# A nanobody at the surface of a UPF0102 protein

The target, UPF0102 protein CUN50_04320 from Chloroflexota (possibly one domain of it): MPDKPNRRKQGAQGELRAEQALQRAGYRIVARNWRCSEGEIDLIAYHEGEYVFVEVRGCSVGVPAALESLSKRKIAHLQSVAQAYLHSLQQDDVPFRFDLVAIDYQSGAIEIVRDALAW

The starting nanobody: QVQLVESGGGLVQAGGSLRLSCAASGSKSEDMEMGWYRQAPGKQRELVAAIDKDDDFDYADSVKGRFTISRDNAKNTVYLQMNSLKPGDTAVYYCNLLIKRKSNSRFYWGQGTQVTVSS

This is the structural model for those sequences.
């Protein structure tokens, strides 16, 4: 039986496209798929004087649906990953934000949504 | 300028209870999220409980039903009531404050308070 999970390949392609979009927008990528015991974050960047924790999400019905799919539990886990990353750098009190990169799988459009978590 | 002062840690027999307190000073009435993390020897710091500005809670699975987070906004103080303590709860417990802004969010941390649960 041939392996059918093109999902992993699509996810990696989506993350590469997100990274390229962020770089064109002036972000400097500092980590990819950074992990700790609380979870994982897709990309970590530095942009306009602060760390940016980036979640990459595919969508088929637009950016608002991608944002609404983030549960409070997922948001809390992303915050825990952010604190773990900054702690690993001994930079516990530096400025940061969360951005979302939404990829529309039908059109291929990519949108960077700044400050995307429910702040 | 922001300071977090933790209290209430100590040594307790398994099955016992402790109440941790964390008073924040130097912060303003902005979007504030407070919580507790813990770190056992040889482990990464992990989320125990958090409370957001809307009083929505998140708990680590290992403490649900045993621990309760609450806060007093007039005093900028968060509490962690810890019941039915187990030796596996032994750790340094850190108070955390997340000051959320559109851009320039920041974490603040207390110095930690030791909780030791003896069998």
């Amino acid at each position: 039986m041939p392996d059918k999970p093109n999902r992993r390949k699509q996810g990696a392609q989506g993350e590469l496209r997100a990274e390229q979009a962020l770089q064109r927008a002036g972000y400097r990528i500092v980590a990819r798929n950074w992990r700790c015991s609380e979870g994982e974050i897709d990309l970590i960047a530095y942009h306009e004087g602060e760390y940016v924790f980036v979640e990459v999400r595919g969508c088929s019905v637009g950016v608002p649906a991608a944002l609404e799919s983030l549960s409070k539990r997922k948001i809390a886990h992303l915050q825990s990953v952010a604190q773990a990353y900054l702690h690993s750098l001994q930079q516990d009190d530096v400025p940061f934000r969360f951005d979302l990169v939404a990829i529309d799988y039908q059109s291929g459009a990519i949108e960077i949504v700044r400050d995307a978590l429910a702040w | 300028q922001v300071q977090l002062v933790e209290s209430g840690g100590g040594l307790v027999q398994a099955g016992g209870s402790l109440r941790l307190s964390c008073a924040a000073s130097g912060s303003k009435s902005e979007d504030m999220e407070m919580g507790w993390y813990r770190q056992a020897p040889g482990k990464q710091r992990e989320l125990v409980a958090a409370i957001d500005k809307d009083d929505d809670f998140d708990y680590a699975d290992s403490v649900k039903g045993r621990f309760t987070i609450s806060r007093d906004n007039a005093k900028n103080t968060v509490y962690l009531q810890m019941n039915s303590l187990k030796p596996g709860d032994t750790a340094v417990y850190y108070c955390n404050l997340l000051i959320k802004r559109k851009s320039n969010s920041r974490f603040y941390w207390g110095q930690g308070t030791q909780v030791t649960v003896s069998s």

The site had a helical part, running from target K72 to H87, and a stretch of loop and strand from D92 to R97. Target C36 to E38, E50 and the end of the chain, D115 to W119, lay at its edges. The nanobody set CDR2 and several framework residues against the helix, while CDR3 ran alongside target F96.

Residues are numbered sequentially along each chain, not by an antibody scheme. All structures were computed, and every effect on binding is a prediction from the modelled interface, not a measurement. Each step was compared with the parent, the best design up to that point.

## CDR3 along the target strand

The first step, R106E in CDR3, was expected to reduce affinity sharply. The arginine had donated a hydrogen bond to the backbone of target D93 and rested against V94 and P95, whereas the mutant could not be placed reliably on the target. Glutamate cannot donate that bond, and its negative charge probably suited a loop containing D92 and D93 poorly.

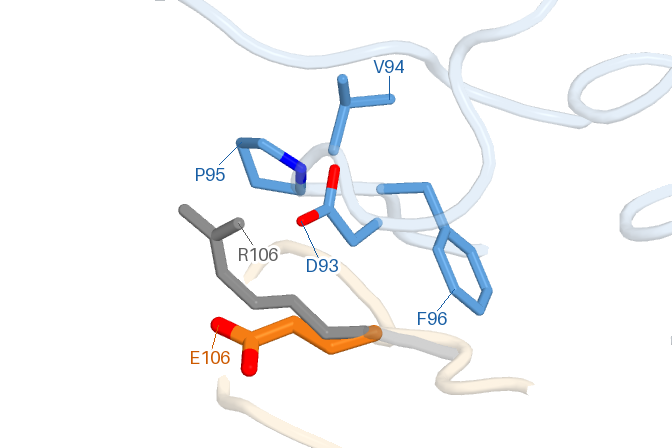
R106E, laid onto the parent's pose, beside target D93 to F96, with the old side chain in gray, the new one in orange and target residues in blue. Throughout, dashed lines are the polar contacts of just the one model drawn; the text counts only contacts that most of the models share.

For D56S+S103G+F107Q, a large drop in affinity was expected, again without a dependable binding geometry. In the parent, binder D56 had formed a salt bridge with target K72, and binder S103 had hydrogen bonded to target E50 and, through its backbone, to D115. Binder F107 had nestled among target A82, Q83, L86 and F96. A charge, a hydroxyl and an aromatic ring were removed together, so no single mutation could be blamed.

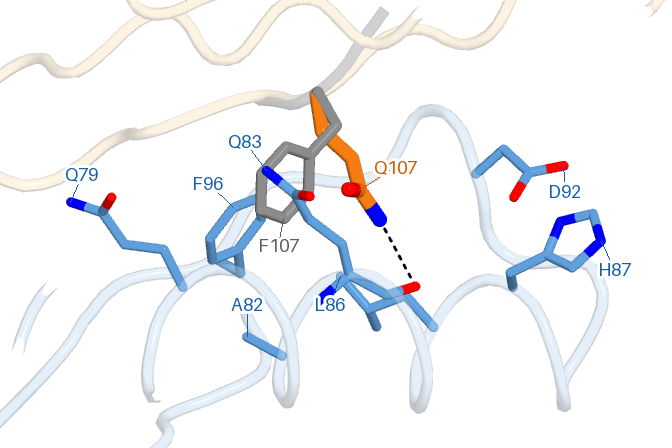
F107Q among target A82, Q83, L86 and F96.

K100T, also in CDR3, was expected to reduce affinity greatly. The lysine had lain against target W119, and the threonine variant found no well-defined position. Lysine offers a long hydrocarbon stem and a positive tip, either of which may have mattered here, although the one contact hardly explained so large an effect.

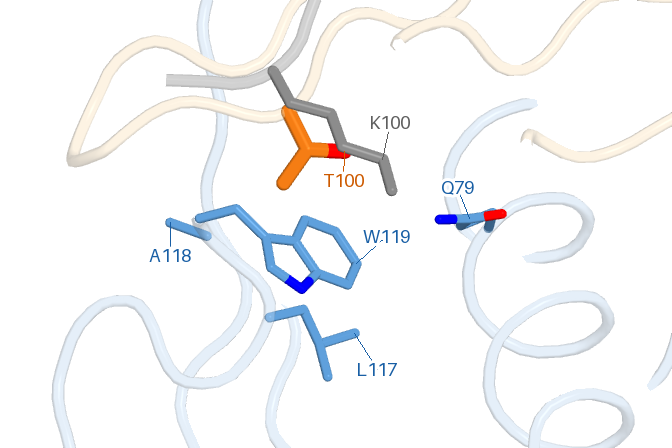
K100T near target L117, A118 and W119.

A steep fall in affinity was expected from D56E+S105A+F107I, whose placement was also uncertain. Binder S105 had touched target F96 and shared a backbone hydrogen bond with it, as neighbouring strands do. Alanine can in principle keep such a bond, and glutamate preserved the charge facing target K72, but isoleucine lacks the flat ring of binder F107. Each change was chemically modest, and their separate costs remained unknown.

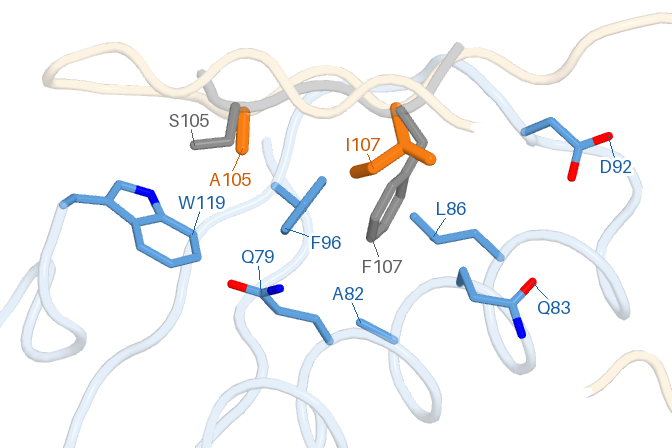
F107I and S105A, laid onto the parent's pose, near target Q83, L86, F96 and W119.

## The target's tail and the region around E50

D31R, in CDR1, was expected to enhance affinity, and this design became the parent. The aspartate had only grazed target W119, whereas arginine lay against that residue and hydrogen bonded to its backbone. W119 ends the modelled chain, so a long, positive hydrogen bond donor plausibly suited it better than a short acid. Elsewhere, binder N104 gained a backbone hydrogen bond with target F96. Binder D52 lost its salt bridge to target K72, and binder E46 was no longer close to the like charge of target E38.

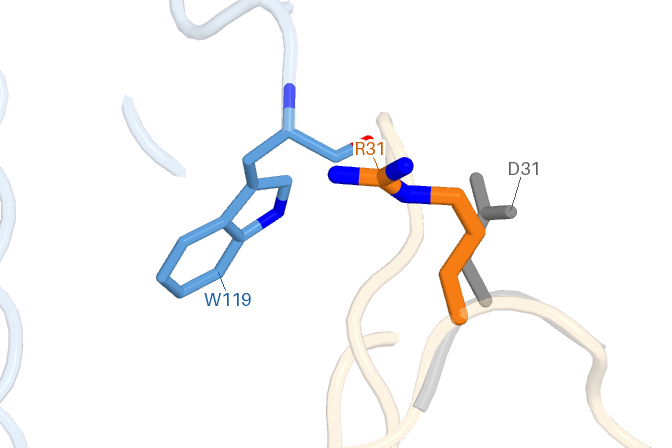
D31R beside target W119.

Applied to this new parent, N104R was expected to reduce affinity severely. The asparagine had used its backbone to hydrogen bond with target E50 and F96, and with arginine no trustworthy complex emerged. Backbone bonds do not require a particular side chain, and a positive charge near E50 would seem welcome, so the contacts left this result unexplained.

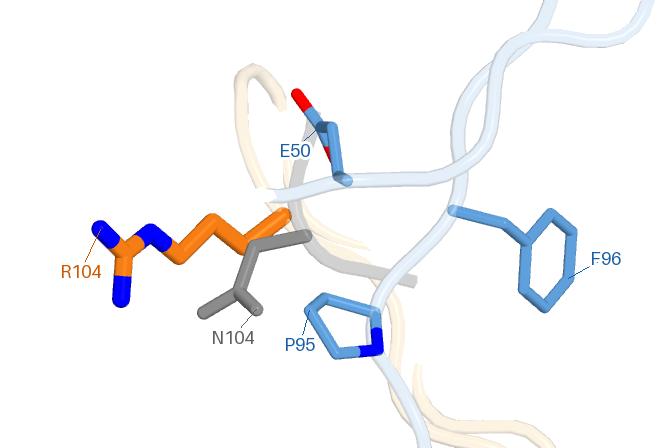
N104R, laid onto the parent's pose, near target E50, P95 and F96.

## The helical face

With D58Y in CDR2, affinity was expected to rise, and the mutation was carried forward alongside D31R. In the parent the aspartate had no lasting contact with the target. Tyrosine reached across target R73, A76 and H77 and hydrogen bonded to H77. A broad ring can cover the shallow surface that an alanine leaves on a helix, which probably contributed to the gain.

The rest of the interface shifted too. Binder R45 gained a backbone hydrogen bond to target Q83, and the salt bridge from binder D52 to target K72 returned, as did the close approach of binder E46 to target E38. In CDR3, R101, K102 and S103 lost contacts with target W119, D115 and E50, respectively.

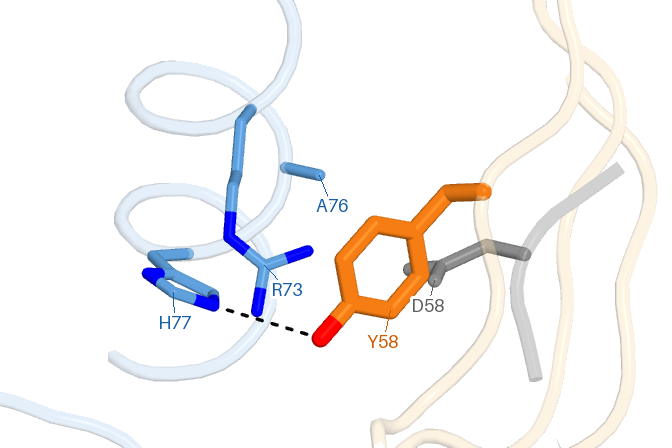
D58Y beside target R73, A76 and H77.

## The CDR3 loop and the surface around W119

S103G on its own was expected to reduce affinity. By now the serine merely brushed target R97, and glycine actually added a backbone hydrogen bond to target D115. However, binder K100 lost the salt bridge it had formed with D115 in this parent, binder L98 left target W119, and binder R45 lost its backbone bond to target Q83. New contacts, including a hydrogen bond from binder K100 to target Q79, apparently did not compensate. Glycine's flexibility may have let this version of the loop settle less favourably.

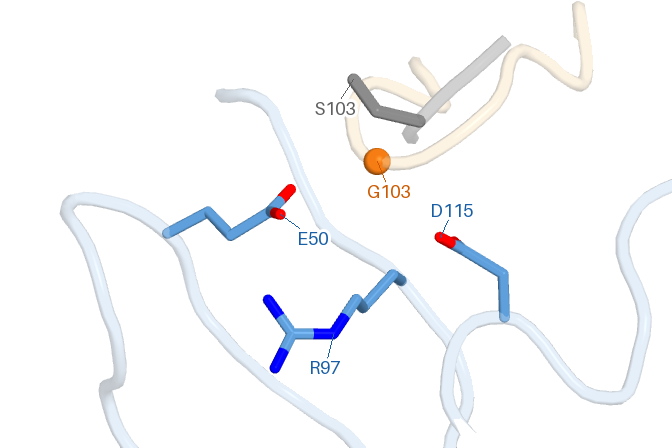
S103G near target E50, R97 and D115.

K100T, tried again on the current parent, was expected to reduce affinity, though less drastically than before. Threonine touched target A118 and W119 but could not replace the lysine's salt bridge with D115, and binder L98 again lost contact with target W119. That salt bridge had been absent from the starting design, so it could not account for both results. The more general inference was that a long, positive side chain suited the target's tail better than a short, branched one.

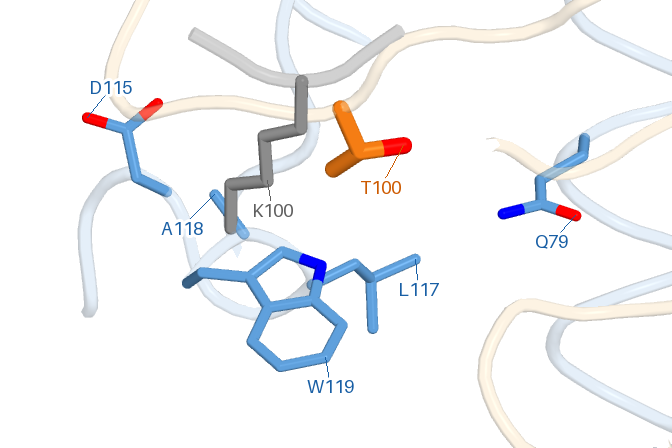
K100T near target D115, A118 and W119.

Lower affinity was also expected for R106Q. Glutamine kept the hydrogen bond to the backbone of target D93 and still touched that residue, but traded contact with V94 for P95. The hydrogen bond alone therefore seemed insufficient. Together with the larger penalty for glutamate on the starting design, this suggested that the acidic loop preferred a positive neighbour.

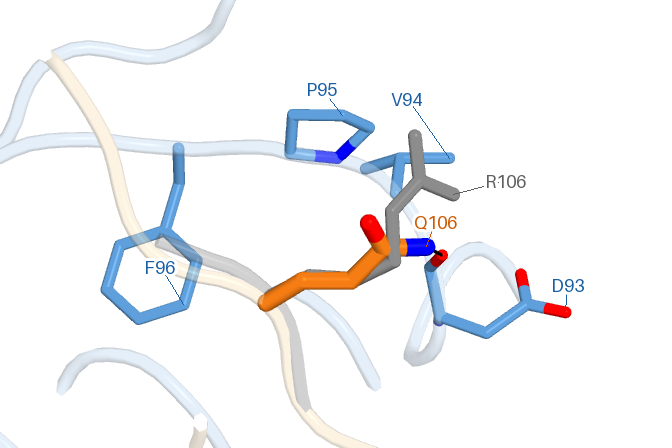
R106Q beside target D93, V94 and P95.

The CDR2 mutation K53F was expected to reduce affinity. Lysine had reached target W119, whereas phenylalanine made no persistent contact, and binder R106 also slipped away from target V94. A nearby tryptophan did not guarantee aromatic stacking, and the flexible lysine was perhaps better able to span the gap.

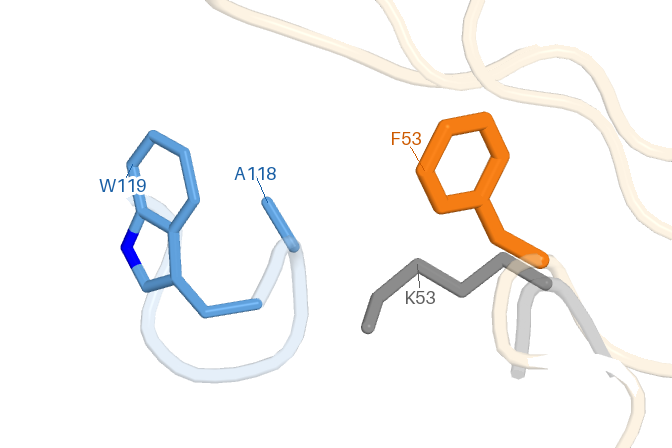
K53F near target A118 and W119.

R101V was expected to leave affinity essentially unchanged, and the parent was retained. Neither arginine nor valine engaged the target consistently at this CDR3 position, although binder S103 picked up a contact with target D115. The positive charge here seemed dispensable, probably because it had no partner.

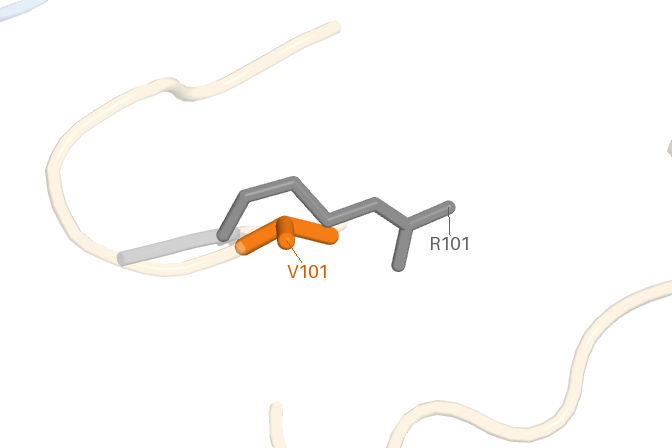
R101V, with no target residue close enough to be drawn.

## The outer contacts and the patch around F96

The combination D54R+S103R+R106T was expected to reduce affinity. Binder D54 had formed a salt bridge with target K72 in the parent, and arginine put a like charge there instead. Binder R103 only skimmed target E50, R97 and D115. Binder T106 still touched target D93 but had neither the hydrogen bond to its backbone nor the contact with V94. Both the repulsion and the lost bond were plausible causes, and this step could not separate them.

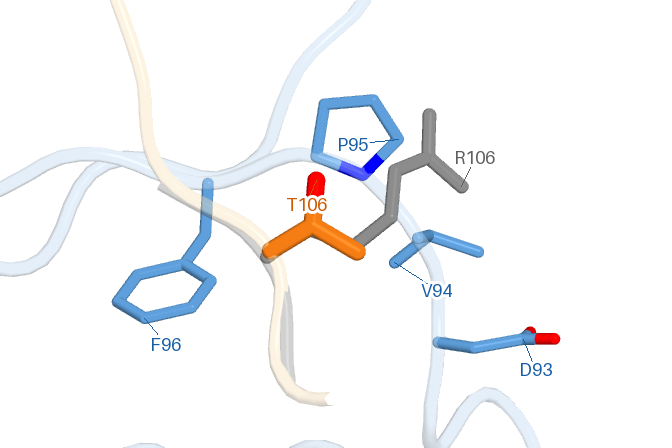
R106T beside target D93, V94 and P95.

For R31L, a large reduction in affinity was expected. The arginine's hydrogen bond to the backbone of target W119 vanished, and leucine made no stable contact of its own. Binder M32 came to rest against target W119, while binder R45 lost its backbone bond to target Q83. Since both aspartate and leucine fared worse than arginine, position 31 appeared to need a long, positive donor, and not simply the removal of an acid.

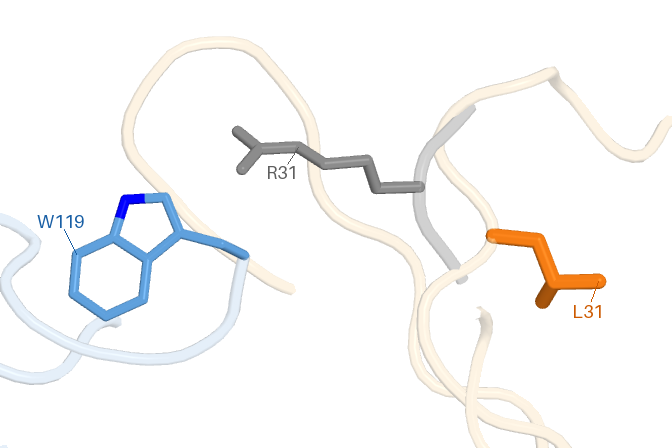
R31L beside target W119.

F107S was expected to reduce affinity heavily. Serine touched and hydrogen bonded to target Q83, but gave up the ring's contacts with A82, L86 and F96. Binder N96 also gained a hydrogen bond to target Q83, while binder Y37 and R45 lost their hold on it. New polar bonds seemed a poor exchange for covering a largely hydrophobic patch. This step isolated position 107, and made it a likely contributor to the earlier results with glutamine and isoleucine there.

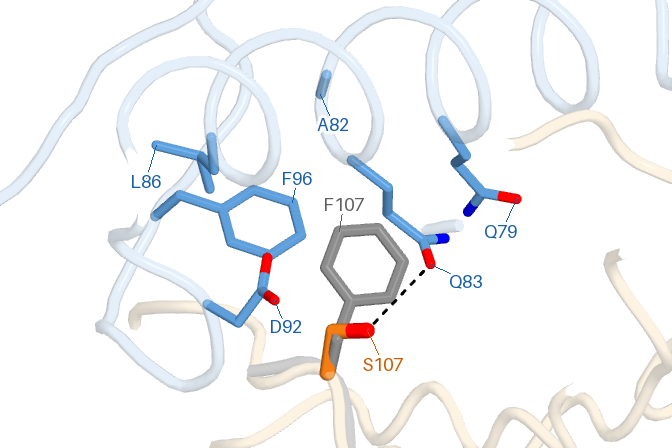
F107S among target A82, Q83, L86 and F96.

Affinity was expected to decline with D52L+N104Y+R106N. Binder L52 touched target K72 but could not form the aspartate's salt bridge, and the bridge from binder D56 disappeared as well. Binder Y104 added contact with target E50 to the existing one with P95. Binder N106 kept the hydrogen bond to target D93 but lost the arginine's packing against D93 and V94. The lost charge pairs and the shorter side chain at 106 could each have contributed.

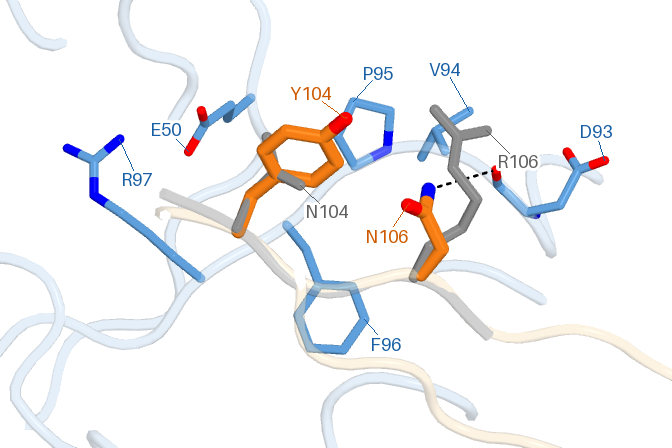
R106N and N104Y near target E50, D93, P95 and F96.

## CDR3 and CDR1 between W119 and E50

I99P was expected to cause a major reduction in affinity. The isoleucine had made only glancing contact with target W119, yet the proline variant could not be positioned with any certainty. Proline removes a backbone hydrogen bond donor and restricts the chain, so it may have distorted CDR3 between two interface residues, binder L98 and K100.

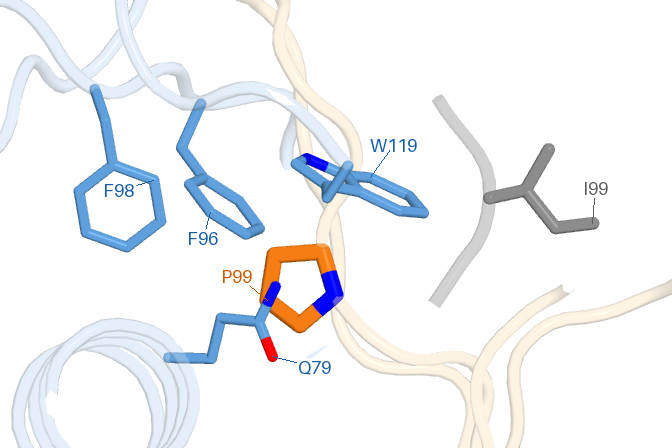
I99P, laid onto the parent's pose, near target Q79, F96 and W119.

E33I+S103G+N104R was expected to enhance affinity, and it replaced the parent. In CDR1, I33 lay against target W119 as the glutamate had, but with a nonpolar side chain. Binder G103 stayed at the fringe of target R97 and D115. Binder R104, whose predecessor had rested on target P95, formed a salt bridge with target E50 and hydrogen bonded to the backbone of E48. In the framework, Y37 gained a hydrogen bond to target Q79 and L47 reached target A76, while R45 lost its hydrogen bonds to target Q83 and H87.

S103G and N104R had each been unfavourable alone, the latter on an earlier parent. Glycine may have given the neighbouring arginine freedom to reach target E50, or E33I or the inherited D58Y may have changed the setting. No variant distinguished these possibilities, so the credit belonged to the combination.

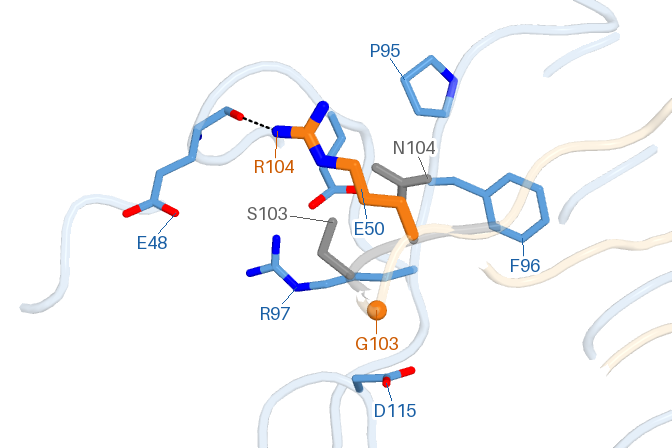
N104R and S103G near target E48, E50, R97 and D115.

## The assembled interface

The best design carried D31R+E33I+D58Y+S103G+N104R. Its interface was modelled with confidence, and its affinity was expected to be far higher than that of the starting nanobody.

Its sequence: QVQLVESGGGLVQAGGSLRLSCAASGSKSERMIMGWYRQAPGKQRELVAAIDKDDDFYYADSVKGRFTISRDNAKNTVYLQMNSLKPGDTAVYYCNLLIKRKGRSRFYWGQGTQVTVSS

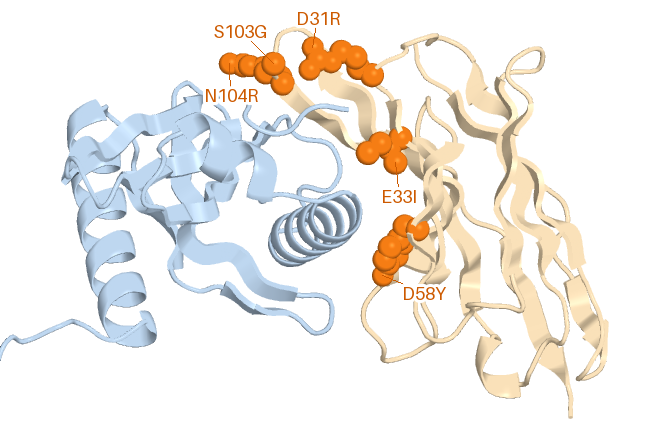
The whole final complex, with the target in pale blue, the binder in pale orange and the side chains that differ from the start as orange spheres.

The predictions favour a binder that covers the patch formed by target A82, L86 and F96 with an aromatic ring at position 107, and pairs its backbone with F96 at position 105. On the helix, they favour tyrosine at binder position 58 over target A76, with acids at 52 and 56 facing target K72, although those acids were only ever changed in combinations.

Around target W119 and D115, the preferred side chains are long and positive: binder R31, K53 and K100. Binder R106 serves the acidic loop at target D93 in a similar way. An arginine at 104 can pair with target E50, but was favoured only in the company of I33 and G103. Position 101 tolerated the loss of its charge.

The predictions argue against a small polar residue at 107, an acid at 31 or 106, and proline at 99. They also discourage replacing the engaged lysines and arginines with neutral side chains, even ones that preserve a hydrogen bond or add hydrophobic bulk.